# Fitting a nanobody to a membrane lipoprotein

The site considered here poses a problem of mixed chemistry. Its strands and loops present aromatic and aliphatic side chains with charges of both signs nearby, so a binder must cover nonpolar surface while accommodating those charges. The target is the major membrane immunogen, a membrane-anchored lipoprotein from Polynucleobacter, and the binder is a nanobody of 112 residues.

Target sequence: MNKYTILIMLFSTCLIAACSKSDNTKLSAEKSLELSKKCSDQSIIAFKQLGFKVGTTDFYENHYNNKLNKCFILIQSPIATASANKQLIDAFELKSYAYWEVRFDNKKLENAFQVCEITIPNEPKKLCKSADDFDKFVSAYMNE

Starting nanobody: EVQLVESGGGLVQAGGSLRLSCVASGINISNNWLAWYRQPPGNERDWVATIHKSASIYADSVKGRFTVSRDNAKNTLYLQMNSLEPEDTATYYCWDYRNMIWGQGTLVTVSS

Co-folded model of the target and the binder:
Amino acid sequence: MNKYTILIMLFSTCLIAACSKSDNTKLSAEKSLELSKKCSDQSIIAFKQLGFKVGTTDFYENHYNNKLNKCFILIQSPIATASANKQLIDAFELKSYAYWEVRFDNKKLENAFQVCEITIPNEPKKLCKSADDFDKFVSAYMNE
Amino acid sequence: EVQLVESGGGLVQAGGSLRLSCVASGINISNNWLAWYRQPPGNERDWVATIHKSASIYADSVKGRFTVSRDNAKNTLYLQMNSLEPEDTATYYCWDYRNMIWGQGTLVTVSS
Repeated sequence: MNKYTILIMLFSTCLIAACSKSDNTKLSAEKSLELSKKCSDQSIIAFKQLGFKVGTTDFYENHYNNKLNKCFILIQSPIATASANKQLIDAFELKSYAYWEVRFDNKKLENAFQVCEITIPNEPKKLCKSADDFDKFVSAYMNE
Repeated sequence: EVQLVESGGGLVQAGGSLRLSCVASGINISNNWLAWYRQPPGNERDWVATIHKSASIYADSVKGRFTVSRDNAKNTLYLQMNSLEPEDTATYYCWDYRNMIWGQGTLVTVSS
């Protein structure tokens, strides 16, 4: 075998690897877009199934998390006229991953306290410390 | 240091108007759940209105007469109070749900 035959084999291997990488990237992007669309469609359904109303003080964001292969909905709403909450929920299974709320002991503002819980399915419940801790936890699900 | 400071209270005749302000410092309130509460003399503190982003909700007793709003550039929450009644006499407080704080309050007195 001469040096040109070896060079051709090396170029062919490199081209195949580069082509395979480009094709995988395109297929991954197309699949990610389709999964994001399915997540968006399901999030509207989940929002309504959970009893929330579009066009009120109830808001949501959705995100398809490619690492976990799950659709998440982050809901922000008042519970009654005196409180507010945030909930991170699997939009298909309707399972809560995290919950934050301001509550009032005996309906007095001076007795206000927060509830901040991480409730990942099949894991022990954990307490978070603040709205900032809640937002940091949620960011890992809503931005990856 | 995080603070909320209410102002704009005073004495007003029934049917009159007042605009309350709540200036926040040490925090940015533009994306927070914010509310107005009031405490009538000798009574418990009552919810008045809540604002989040551009949406607002009101207690039935003030709906149509009061308007909550915010100016994000001034980091300030407002309560416009129209058609005031003697029953609106109270100390008014702003509340930030995220930081769980309220101010010192501003007294509104509505005379007959």

Residues are numbered sequentially along each chain, without an antibody numbering scheme. All structures and binding effects described here are computed predictions, not laboratory measurements.

## CDR3 and CDR2 on the strands and loops

Trial 1 makes the mutation Y97->S in CDR3, where the tyrosine lies against target A82, S83 and A84. Predicted affinity is essentially unchanged, and the starting design remains the running best. Serine only grazes target A82, A84, W100 and V102, so the ring's packing appears dispensable.

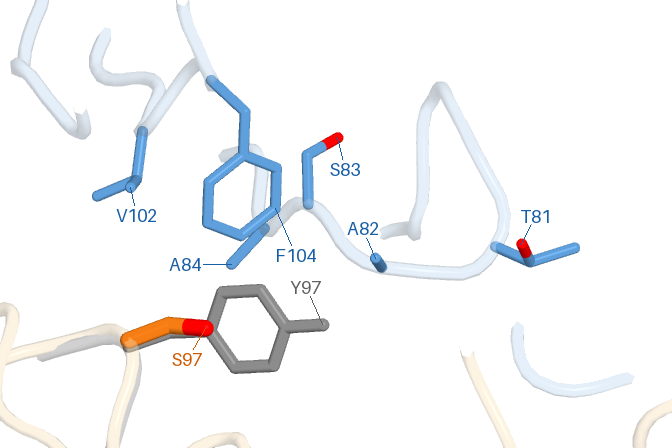
Y97->S near target A82, S83 and A84, with the old side chain in gray, the new one in orange and target residues in blue. The close-ups each come from a single predicted structure, whose polar contacts are dashed; the text counts only contacts that most of the models share.

Trial 2 tests I57->W in CDR2, replacing an isoleucine that rests on target T57 and P78. The variant underperforms in silico and is dropped. No reliable pose emerges, so there are no contacts to interpret, though the indole may simply be too bulky here.

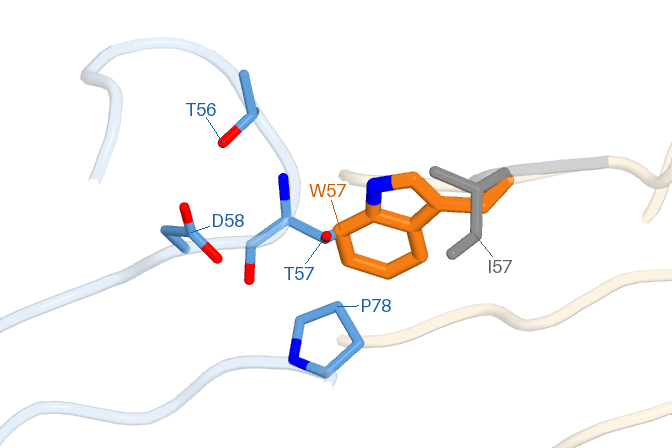
I57->W laid onto the earlier pose, near target T56, T57 and P78.

In trial 3, M100->L replaces a CDR3 methionine that touches target V102, F113 and Q114. The two designs perform alike in silico, and methionine stays. Leucine keeps those partners and adds target A112, while binder Y97 reaches target F104 and the backbone of binder R98 hydrogen-bonds to target Q114. The added contacts bring no evident benefit.

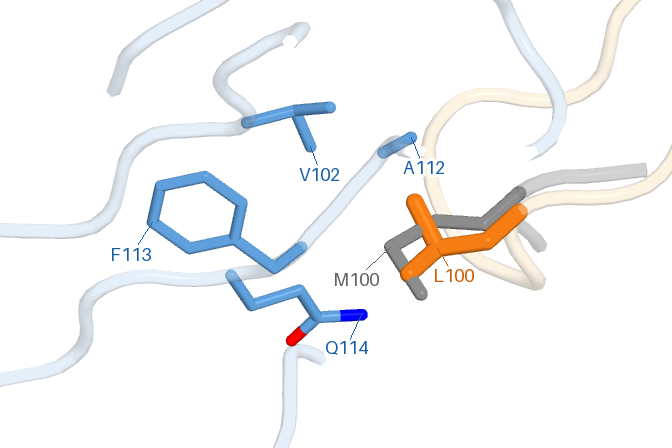
M100->L among target V102, A112, F113 and Q114.

Trial 4 introduces H52->F in CDR2, where histidine only brushes target F59 and Q76. This mutation is expected to enhance affinity, and the variant becomes the running best. Phenylalanine packs against both residues, probably because its larger, nonpolar ring covers the target's aromatic surface more fully.

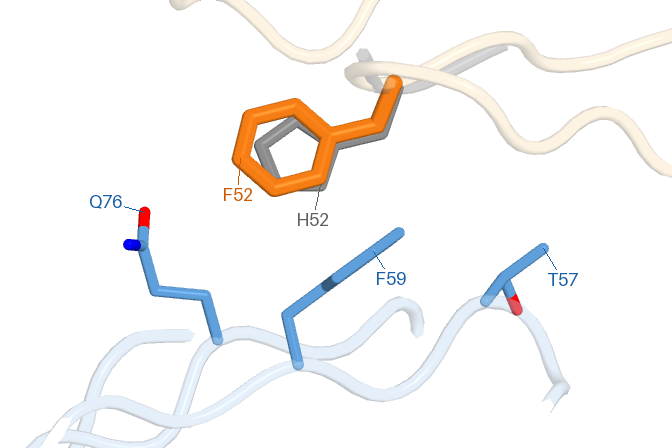
H52->F beside target F59 and Q76.

Trial 5 repeats M100->L with binder F52 present, the methionine still lying on target V102, F113 and Q114. Predicted affinity holds level, and the mutation is not kept. Leucine again adds target A112, and the backbone hydrogen bond from binder R98 to target Q114 reappears. In this setting either hydrophobic side chain seems adequate.

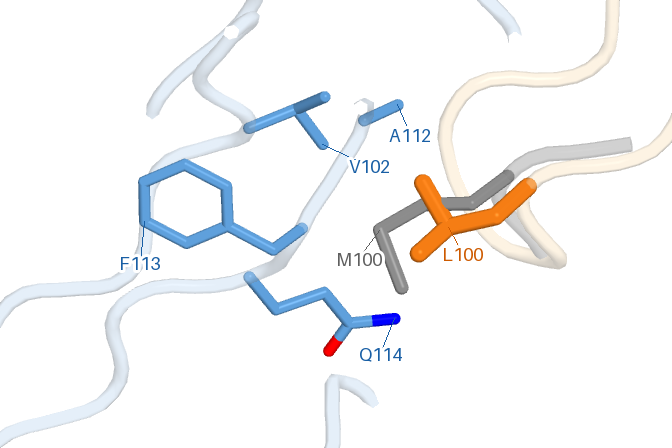
M100->L with target V102, A112, F113 and Q114.

With F52->L, trial 6 exchanges the ring that covers target F59 and Q76 for a branched aliphatic chain. The change is expected to reduce affinity, so F52 stays. Leucine touches target F59 and P78 but misses Q76. Binder W47, K53 and A55 lose packing contacts, although binder W33 reaches target K86 and binder E44 forms a salt bridge with target K107. Hydrophobicity alone apparently cannot replace a flat ring.

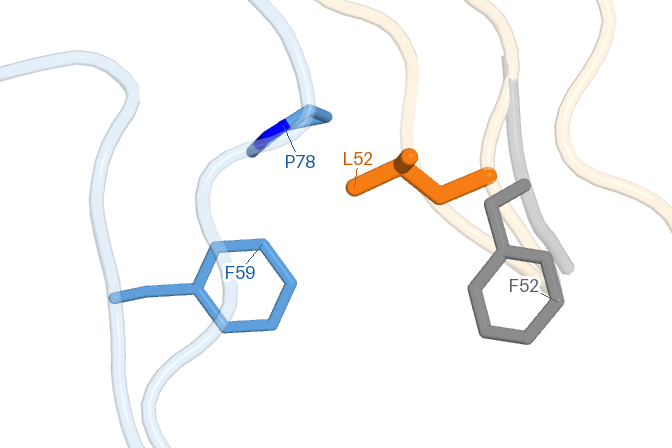
F52->L near target F59 and P78, with the old binder laid onto the new pose.

Trial 7 places a charge in CDR3 through Y97->D. In the running best, this tyrosine contacts target S83, A84 and F104. The variant underperforms in silico and is set aside. Aspartate makes only glancing contact with target A84, W100, V102 and F104. Since serine is tolerated, the likely cost lies in stripping water from a carboxylate in largely nonpolar surroundings.

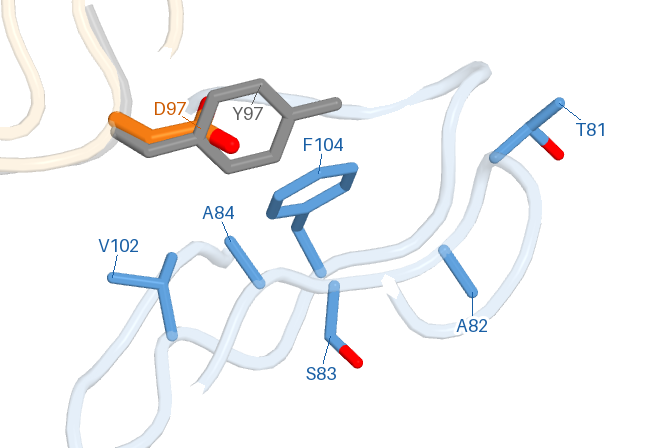
Y97->D near target S83, A84, V102 and F104.

Trial 8 enlarges a CDR2 residue with A55->W, where alanine sits against target T57 and F59. Affinity is expected to fall, and alanine is retained. Tryptophan extends the contact to target G55 and T56, and binder Y37 and E44 gain contacts with target N106 and K107, respectively. However, binder W95 leaves target F104 and binder Y97 leaves target S83. Making room for the indole may disturb packing across the interface.

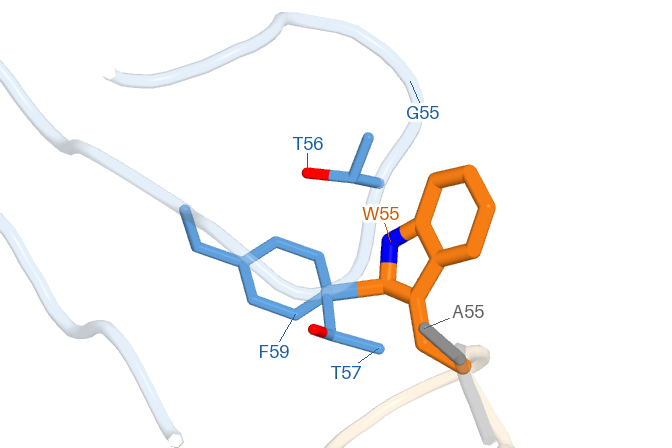
A55->W against target G55, T56, T57 and F59.

## The charged patch beside the helix

Trial 9 reverses a CDR3 charge with R98->D. The arginine packs on target A131 and forms salt bridges with target D132 and D135, but it also lies near the positive target K86. The variant outperforms the running best in silico and takes its place, carrying F52 and D98 forward.

Aspartate keeps the A131 contact and forms a salt bridge with K86, though it now sits near the like charge of D135. Either sign of charge thus meets both attraction and repulsion. Pairing with the target's lysine appears to be worth more than pairing with its aspartates, a balance that a tally of salt bridges would miss.

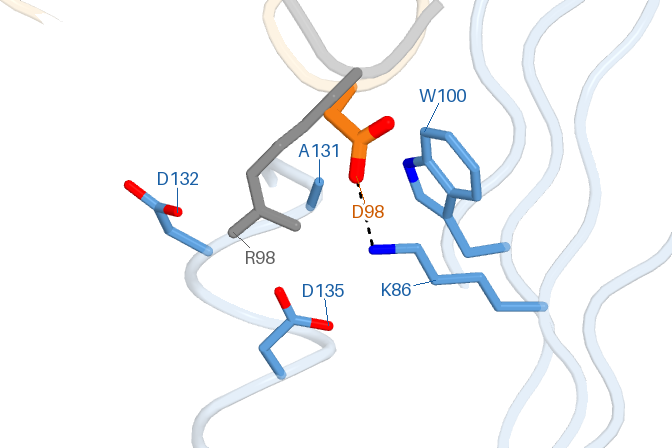
R98->D among target K86, A131, D132 and D135.

## The CDRs across the nonpolar face

Trial 10 applies W33->P in CDR1, removing an indole that spans target Q76, S77, P78 and A84. Predicted affinity barely moves, and W33 is kept. Proline touches only target P78, and the pose shifts. Binder W47 trades target T81 for I79, binder T50 meets target P78, and binder R45 forms a backbone hydrogen bond with target N106, while binder I57 and Y97 each lose a contact. The gains may offset the losses.

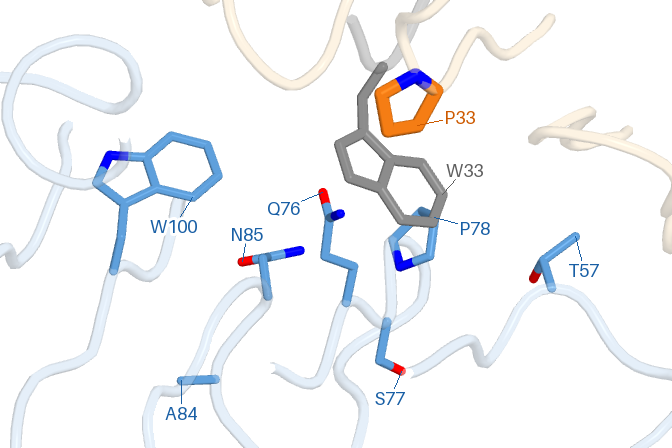
W33->P near target Q76, S77, P78 and A84.

Trial 11 makes M100->L with binder D98 in place, where methionine now contacts target V102, A112, F113 and Q114. The variant underperforms by a wide margin in silico and is discarded. Leucine retains only V102 and Q114, and binder Y37 and W102 both lose target F104. The same mutation is neutral alongside R98, so D98 may seat CDR3 in a way that needs methionine's reach and flexibility. Tolerance in one background need not transfer to another.

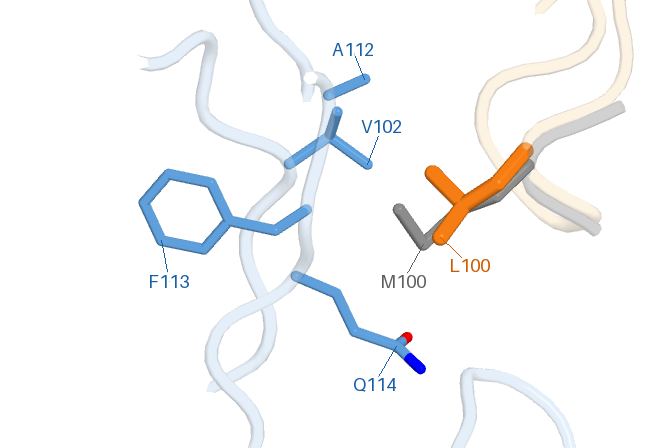
M100->L shown with target V102, A112, F113 and Q114.

In trial 12, I57->L changes the branching of the side chain on target T57 and P78. No appreciable change in affinity is expected, and isoleucine stays. Leucine touches the same pair, which suggests that a medium aliphatic side chain suffices here, whatever its branching.

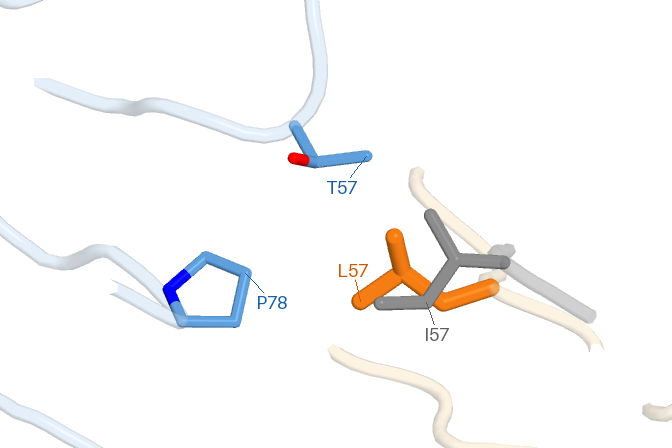
I57->L against target T57 and P78.

Trial 13, F52->A, removes the ring from target F59 and Q76. This is expected to reduce affinity sharply, and the running best stands. Alanine scarcely reaches F59, and the pose shifts: binder K53 loses target F59, binder W33 trades target A84 for K86, and binder W47 moves from target T81 to I79. The ring probably helps position the whole nanobody.

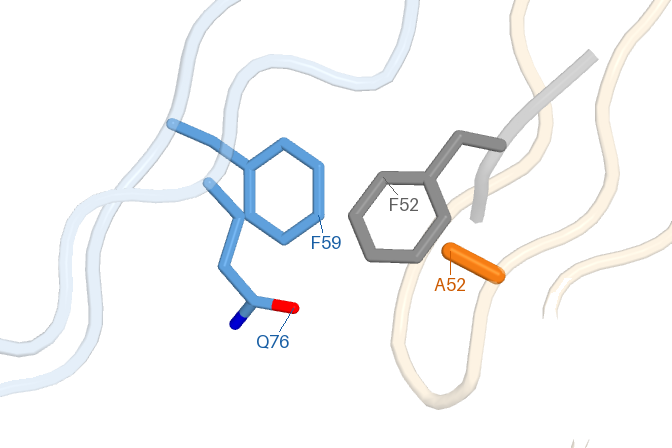
F52->A beside target F59 and Q76.

Trial 14 shrinks a CDR3 aromatic through W95->F, where tryptophan packs against target F104 and A112. The variant greatly underperforms in silico and is not adopted. Phenylalanine keeps F104 but contacts target V102 in place of A112. The broader indole may fill this space better, though so modest a contact change does not fully explain the size of the loss.

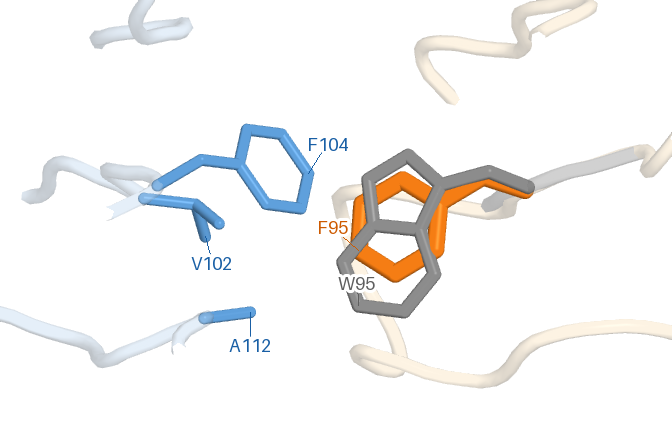
W95->F among target V102, F104 and A112.

## The charged patch and the CDR2 edge

Trial 15 removes a charge with D98->L. The aspartate pairs with target K86, touches A131 and lies near D135. A large reduction in affinity is expected, so D98 remains. Leucine packs on target W100 and A131 but cannot form the salt bridge, while binder Y37 loses target F104 and binder I57 loses target P78. Added nonpolar contact and relief from repulsion apparently fail to repay the lost pairing with K86.

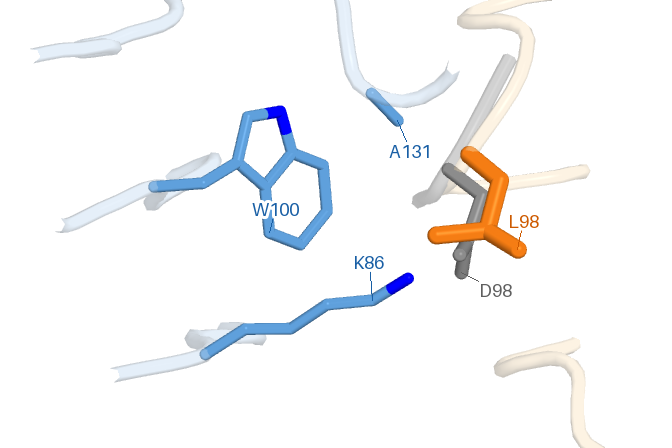
D98->L near target K86, W100 and A131.

Trial 16 tests F52->L with binder D98 present, again replacing the ring on target F59 and Q76. The variant heavily underperforms in silico and is dropped. Leucine touches only F59, and the pose shifts. Binder W33 gives up target S77 and A84 for K86, binder W47 slides from target T81 to I79, and binder Y97 hydrogen-bonds to the backbone of target P78. The resemblance to the alanine variant supports a positioning role for the ring.

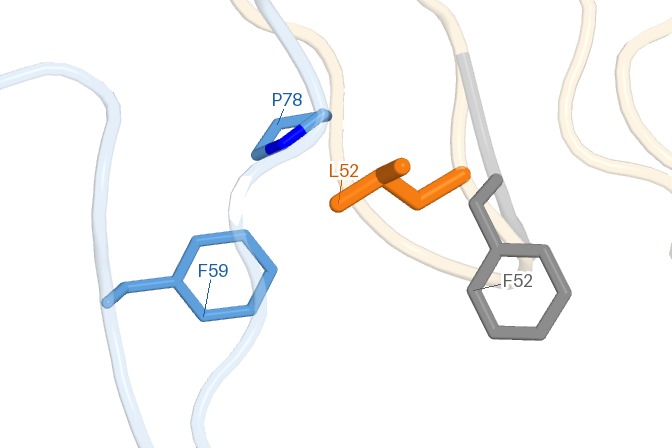
F52->L with target F59 and P78, the old binder laid onto the new pose.

## What the target asks of a binder

The best design overall comes from trial 9 and carries H52->F and R98->D. It far outperforms the starting nanobody in silico, and its interface is predicted with moderate confidence.

Best design: EVQLVESGGGLVQAGGSLRLSCVASGINISNNWLAWYRQPPGNERDWVATIFKSASIYADSVKGRFTVSRDNAKNTLYLQMNSLEPEDTATYYCWDYDNMIWGQGTLVTVSS

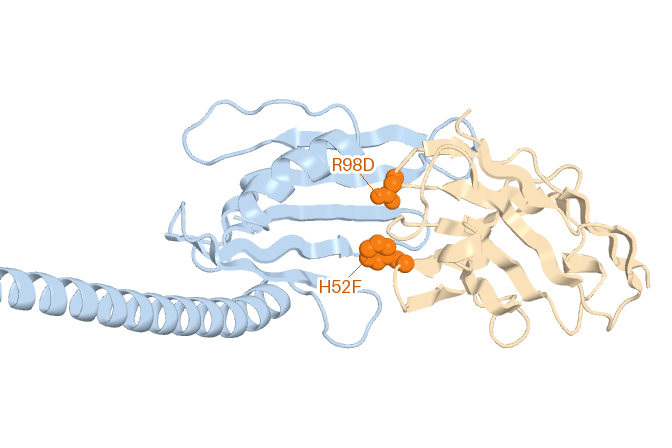
The whole final complex, with the target in pale blue, the binder in pale orange and the side chains changed by H52->F and R98->D as orange spheres.

The predictions favor a nonpolar aromatic ring at binder position 52, against target F59 and Q76, and a carboxylate at binder position 98, paired with target K86. They favor tryptophan at binder position 95, on target F104 and A112. With D98 present, they also favor methionine at binder position 100, spanning target V102, A112, F113 and Q114. Binder framework residues Y37, R45, Y93 and W102 add modelled contacts around target F104 and L109, and binder W47 meets target T81, but these positions are untested.

There is more latitude at binder position 57, which accepts isoleucine or leucine, at 97, which accepts tyrosine or serine, and at 33, where proline is tolerated with a shifted pose. The predictions argue against tryptophan at binder positions 55 and 57, aspartate at 97, leucine or alanine at 52, a smaller ring at 95, and leucine at 98 or, alongside D98, at 100.